# Mutations in a minibinder against a Zoogloea HPt domain-containing protein

The target is an HPt domain-containing protein from Zoogloea.

Target sequence: MSWVTDAFAVLFRHAEDRLTLDELDELSNLAGVASEEAQNLSHICEGLAGLVLADGGSEGPGAGNFQSAASVADLLSHLAHSLDVISGMIDAGQAAQHRAQVLRDQEVPE

Starting binder: SQAMLRGRSLLLSKIVEPTEDVLNTIGIILEFLAKASDGPDREFAESAKADVDDLMAIGDPESKQQALEIGKAVVKYFDELSQ

Predicted complex (target, then binder):
């Protein structure tokens, strides 16, 4: 499991009873930020696809970033990290939204 | 990202007990902040990580409380820096 998701879950578990509705609404916005990050990652991947195609159309693989297994592994690791961050932001926003709904339900005594 | 750092700072501000899972998480966050920083900010994060590790190794309640307070203060510093 990614450190981003695990770190938020640990801290949230210990803090959630002391968060106000306003603070929970602020944390809920992380899901919207995650949507932005996912779109940015999509654009990066489109650019990378273009570089791969250009590299394949030249005198063979390895014109720069795709010459070695280590370079490809580094790129994939950065992409995996970016996806972990996006997943963590979604999980965090959903947890905060759920807690906020619990508190709102308690404010209506019926 | 700035939003995640703000979120972590906010959550830490609400935490009272220096439980082992919280202190381990602080160590991980401080290591990340050090790697993401340069110059005096990197030295600050690295020093804070070392202090938290030393205090956790001592392990008594006062040392754990101090480690928690270091984590809160340092993460807040980086949150405010990113604003």
């Amino acid at each position: 499991m990614s450190w981003v998701t695990d770190a938020f879950a640990v801290l949230f578990r210990h803090a959630e009873d002391r968060l106000t509705l306003d603070e929970l609404d602020e944390l809920s916005n992380l899901a919207g930020v995650a949507s932005e990050e996912a779109q940015n990652l999509s654009h990066i991947c489109e650019g990378l696809a273009g570089l791969v195609l250009a590299d394949g159309g030249s005198e063979g693989p390895g014109a720069g970033n795709f010459q070695s297994a280590a370079s490809v592994a580094d790129l994939l690791s950065h992409l995996a990290h970016s996806l972990d961050v996006i997943s963590g932001m979604i999980d965090a926003g959903q947890a905060a939204q759920h807690r906020a709904q619990v508190l709102r339900d308690q404010e209506v005594p019926e | 990202s700035q939003a995640m750092l703000r979120g972590r700072s906010l959550l830490l501000s609400k935490i009272v007990e220096p439980t082992e899972d919280v202190l381990n998480t602080i160590g991980i966050i401080l290591e990340f902040l050090a790697k993401a920083s340069d110059g005096p900010d990197r030295e600050f994060a690295e020093s804070a990580k070392a202090d938290v590790d030393d205090l956790m190794a001592i392990g008594d309640p006062e040392s754990k409380q101090q480690a928690l307070e270091i984590g809160k203060a340092v993460v807040k510093y980086f949150d405010e820096l990113s604003q």

All structures and binding outcomes here are computed predictions, not laboratory measurements.

## D to L at position 21

The predicted outcome for D to L at position 21, against the starting binder as the current lead, is a large loss. In the binder's second helix, D21 forms a salt bridge with target R13, hydrogen-bonds to H14 and touches V10. Leucine can make neither polar interaction, which may explain why the binder docks differently, with L21 against target V85 and M89.

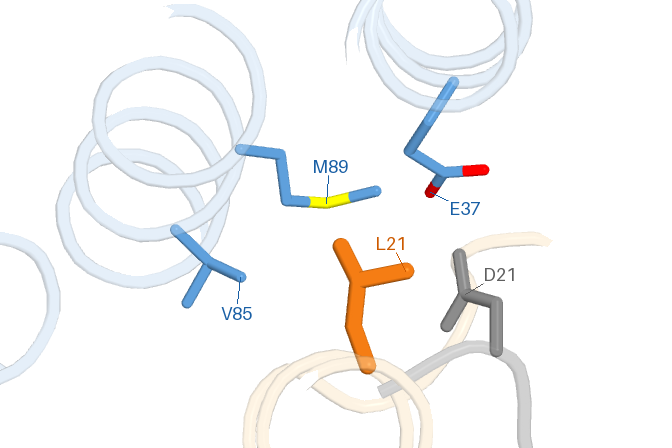
D to L at position 21 near target E37, V85 and M89, with the old binder overlaid on the new pose (old side chain gray, new orange, target residues blue). Throughout, dashed lines are the polar contacts of just the one model drawn; the text goes by what most predictions agree on, which may be fewer bonds.

## L to F at position 10, F to M at position 32

Carrying L to F at position 10 and F to M at position 32, the binder is predicted to underperform the current lead. L10, in its first helix, rests on target L19, E23 and L27. In the variant's altered pose, F10 has no stable partner, and position 32, in the second helix, leaves target W3 for that same patch plus L11. Either mutation could be responsible.

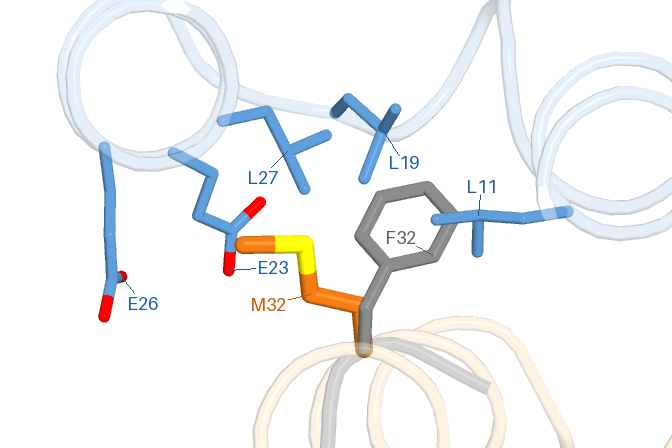
F to M at position 32, overlaid in the new pose near target L11, L19, E23 and L27.

## M to F at position 4, T to E at position 19

Put simply, M to F at position 4 with T to E at position 19 leaves predicted binding about where it was. The pose nevertheless changes: first-helix position 4 moves from target M89 to G47 and G50, and loop position 19 loses target H14. The contacts do not explain the tie, and neither mutation is kept.

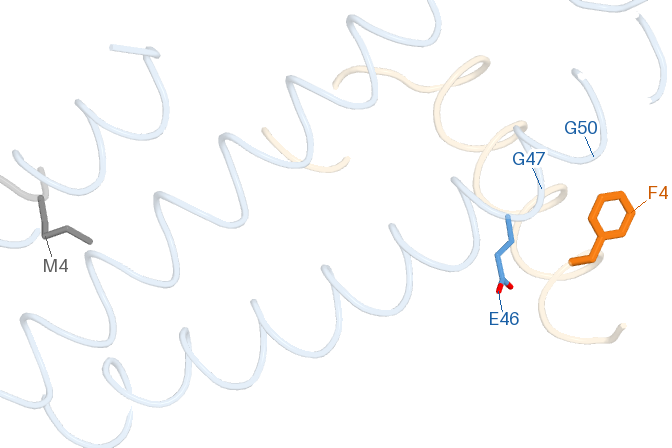
M to F at position 4, overlaid in the new pose near target E46, G47 and G50.

## S to D at position 1

Swapping S to D at position 1 is expected to give an about equally good binder. The terminal serine only grazes target E37 and M89, so there may be little to lose. Aspartate finds no lasting contact in a changed pose, and the current lead stays.

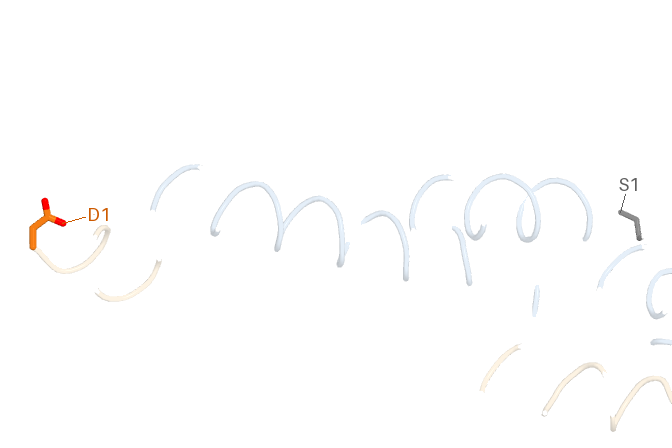
S to D at position 1, overlaid in the new pose, with no target residue close enough to draw.

## I to W at position 15, V to S at position 22

The variant with I to W at position 15 and V to S at position 22 is predicted to bind about as well as the current lead. Binder loop residue I15 lies against target L11, H14 and A15, and second-helix V22 also meets H14. The variant docks elsewhere, with W15 on target D74, S77, H78 and H81 and S22 making only faint contact. The broad tryptophan ring may offset what is lost, but the pair is not adopted.

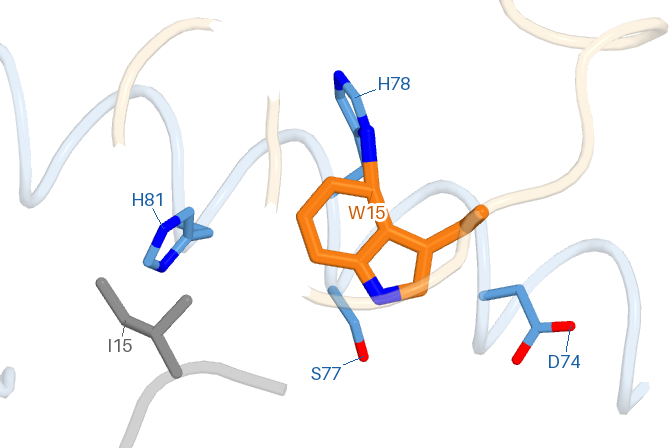
I to W at position 15, overlaid in the new pose near target D74, S77, H78 and H81.

## F to L at position 32

Engineered into the current lead, F to L at position 32 greatly loosens predicted binding. The aromatic contact with target W3 disappears, and the binder repositions with L32 on target L11, L19, E23 and L27. Methionine reaches the same patch, suggesting that a nonaromatic hydrophobic residue here competes with the first helix for its site.

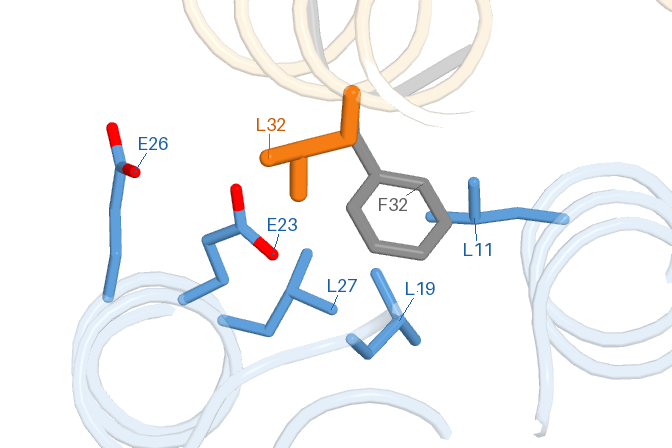
F to L at position 32, overlaid in the new pose near target L11, L19, E23 and L27.

## I to V at position 15, F to M at position 32

The computed outcome for I to V at position 15 with F to M at position 32, relative to the current lead, is a large loss. Position 15 trades target L11, H14 and A15 for L75, while position 32 again abandons W3 for the patch around L19 and L27. This recurring shift hints at M32, although the shorter valine may contribute.

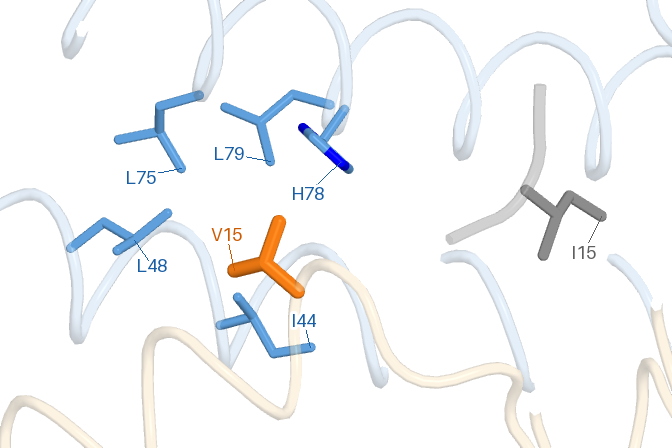
I to V at position 15, overlaid in the new pose near target I44, L48, L75, H78 and L79.

## D to Q at position 21, F to L at position 32

With D to Q at position 21 and F to L at position 32, the binder falls far short of the current lead in modelled binding. Neutral Q21 sits on target E37, away from R13 and H14, and L32 moves from target W3 to the L19 and L27 patch. Because L32 alone is already very costly, glutamine's share is unknown.

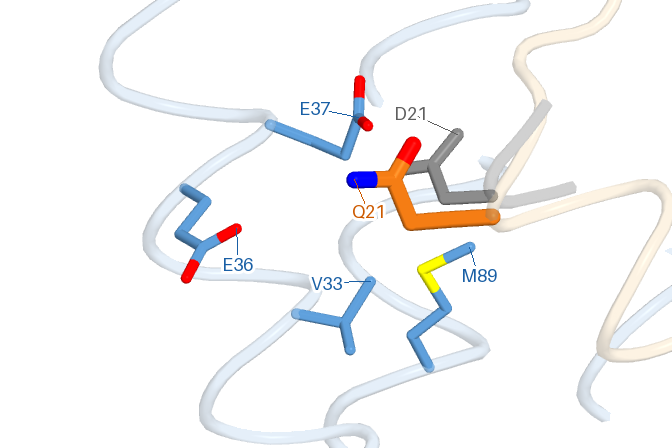
D to Q at position 21, overlaid in the new pose near target V33, E36, E37 and M89.

## D to N at position 21

D to N at position 21 is predicted to make the binder stick less tightly. Asparagine keeps aspartate's size but cannot form the salt bridge with target R13. In a different pose, it touches target V33 and hydrogen-bonds to E36 and E37. Together with the leucine and glutamine trials, this suggests that the negative charge matters, and D21 stays.

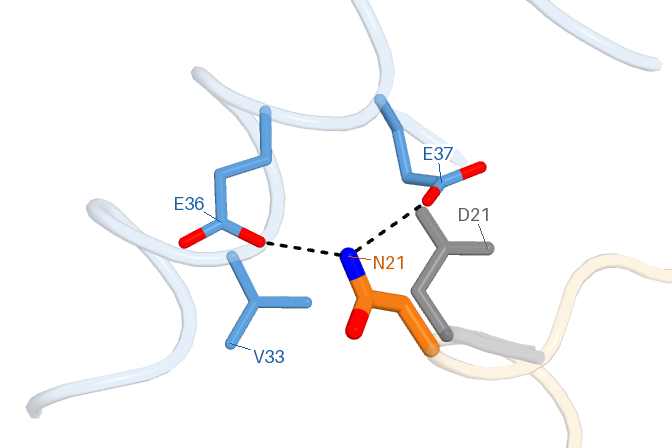
D to N at position 21, overlaid in the new pose near target V33, E36 and E37.

## L to Y at position 11, I to E at position 29

Swapping L to Y at position 11 and I to E at position 29 is expected to leave a weaker binder. Binder L11, in the first helix, nestles among target F8, L11, F12, A15 and L19. Tyrosine keeps these contacts and adds L27, while binder R8 gains target F8. Second-helix position 29 still brushes target W3 but no longer L11. Placing a hydroxyl or a charge near these nonpolar residues may outweigh the added packing.

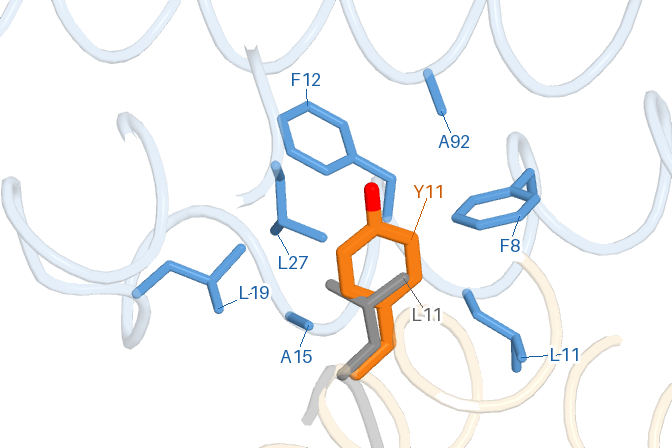
L to Y at position 11 among target F8, L11, F12, A15, L19 and L27.

## M to Q at position 4, L to P at position 10

The variant with M to Q at position 4 and L to P at position 10 is predicted to roughly match the current lead. The pose changes, and both positions lose their target partners: M89 for position 4, and L19, E23 and L27 for position 10. Proline also tends to disrupt helices, so the tie is unexplained. The starting binder remains the current lead.

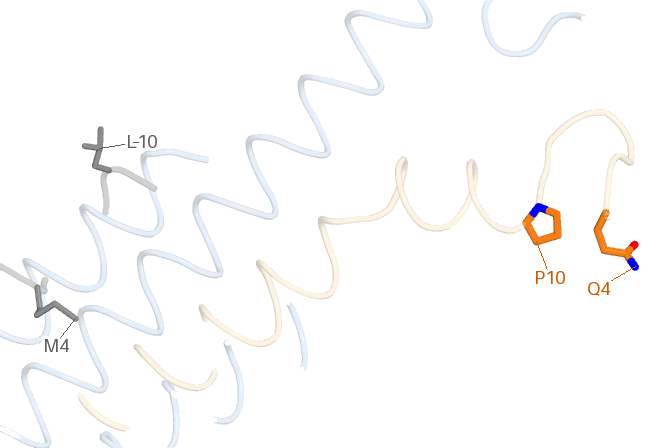
L to P at position 10 and M to Q at position 4, overlaid in the new pose, with no target residue close enough to draw.

## L to I at position 11, F to Q at position 32

Built into the current lead, L to I at position 11 and F to Q at position 32 tighten predicted binding. I11 retains target F8, L11 and F12 and exchanges A15 and L19 for L27. Q32 stays on target W3, while binder R8 loses target L11.

Isoleucine may fit the nonpolar cluster better, and polar glutamine may be less drawn to the competing patch than leucine or methionine. Neither mutation is tested alone, and both carry forward in the new current lead.

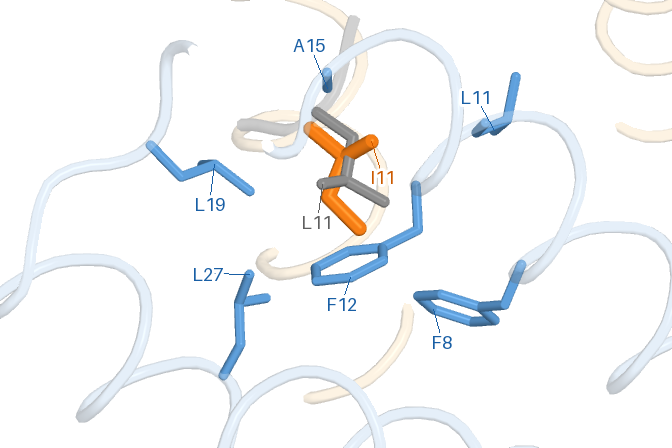
L to I at position 11 among target F8, L11, F12, A15, L19 and L27.

## I to Y at position 15

The predicted outcome for I to Y at position 15, compared with the current lead, is a large loss. Tyrosine keeps isoleucine's contacts with target L11, H14 and A15 and adds a hydrogen bond to the L11 backbone, while binder M4 gains target G88. These contacts do not account for the decline, and I15 is retained.

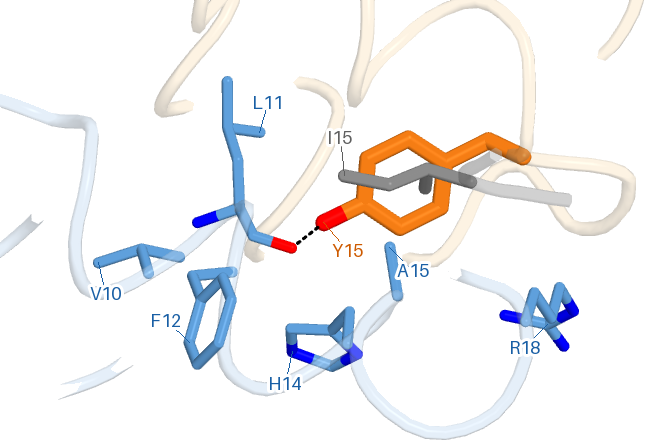
I to Y at position 15 near target L11, H14, A15 and R18.

## I to V at position 29

Carrying I to V at position 29, the binder is computed to underperform the current lead by a wide margin. I29 only skims target L11, whereas V29 meets target F8 in a different pose. Such light contact hardly explains the cost of losing one methyl group; isoleucine may instead help support the binder's own fold.

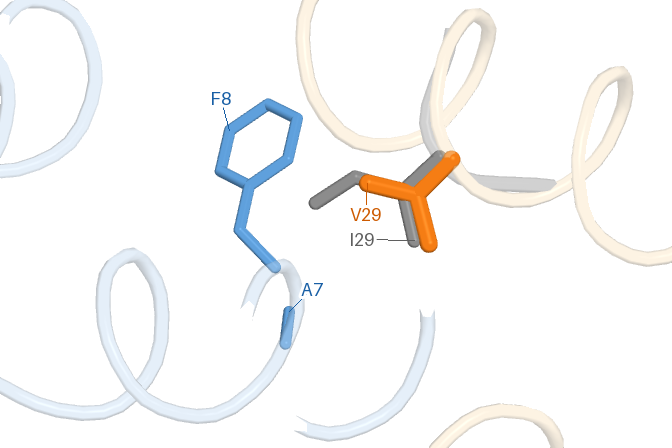
I to V at position 29, overlaid in the new pose near target A7 and F8.

## R to V at position 6, R to E at position 8

Put simply, R to V at position 6 with R to E at position 8 is predicted to make the binder stick far less tightly. In the current lead's first helix, R6 forms a salt bridge with target E26, and R8 just reaches target W3. The variant cannot be placed reliably, so its contacts are unknown. Losing the bridge and adding negative charge against an acidic target are both plausible causes.

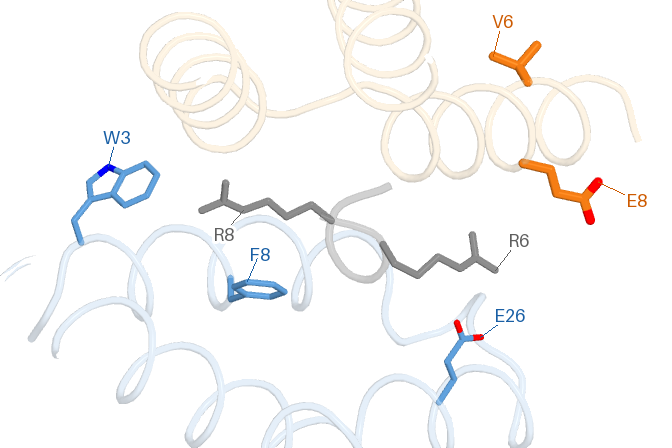
R to V at position 6 and R to E at position 8, laid onto the earlier pose near target W3, F8 and E26.

## R to L at position 8

Swapping R to L at position 8 is expected to give a stronger binder than the current lead. Arginine's marginal contact with target W3 gives way to leucine packing against F8, an aromatic surface that plausibly prefers a nonpolar partner. Binder M4 also gains target W3 and V85 while losing M89, and binder S1 forms a hydrogen bond to target E37. The mutation is kept.

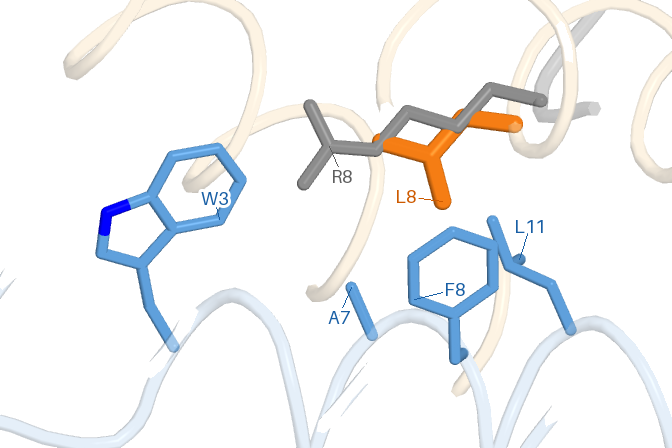
R to L at position 8 near target W3, A7, F8 and L11.

## The final design and what the target favors

The best design combines R to L at position 8, L to I at position 11 and F to Q at position 32. It is predicted to bind far better than the starting binder, with a confidently modelled interface.

Final binder: SQAMLRGLSLILSKIVEPTEDVLNTIGIILEQLAKASDGPDREFAESAKADVDDLMAIGDPESKQQALEIGKAVVKYFDELSQ

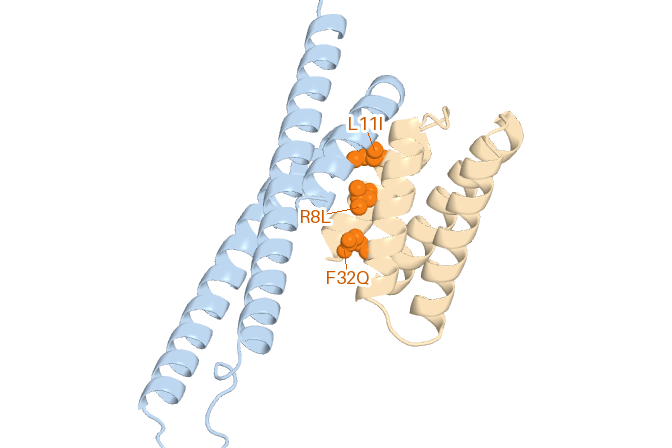
The final complex, with the target pale blue, the binder pale orange and the side chains that differ from the start as orange spheres.

The predictions favor a nonpolar face on the binder's first helix, where M4, L8, L10, I11 and L12 together cover target W3, F8, L11, F12 and L27. The adjoining loop suits isoleucine at position 15, against target L11, H14 and A15. In the second helix, I28, I29 and polar Q32 gather on target W3.

Around this core, the predictions favor complementary charges: binder D21 with target R13, binder R6 with target E26, and binder K14 with target E23. The evidence is firmest for D21, since R6 is changed only in a pair and K14 is untested.

They disfavor a neutral residue at position 21, tyrosine at 15, valine at 29 and leucine at 32. Methionine at 32 and tyrosine at 11 are also suspect, though seen only in paired mutations. Extra contacts alone do not ensure better predicted binding, and no variant that shifts the pose improves on the current lead.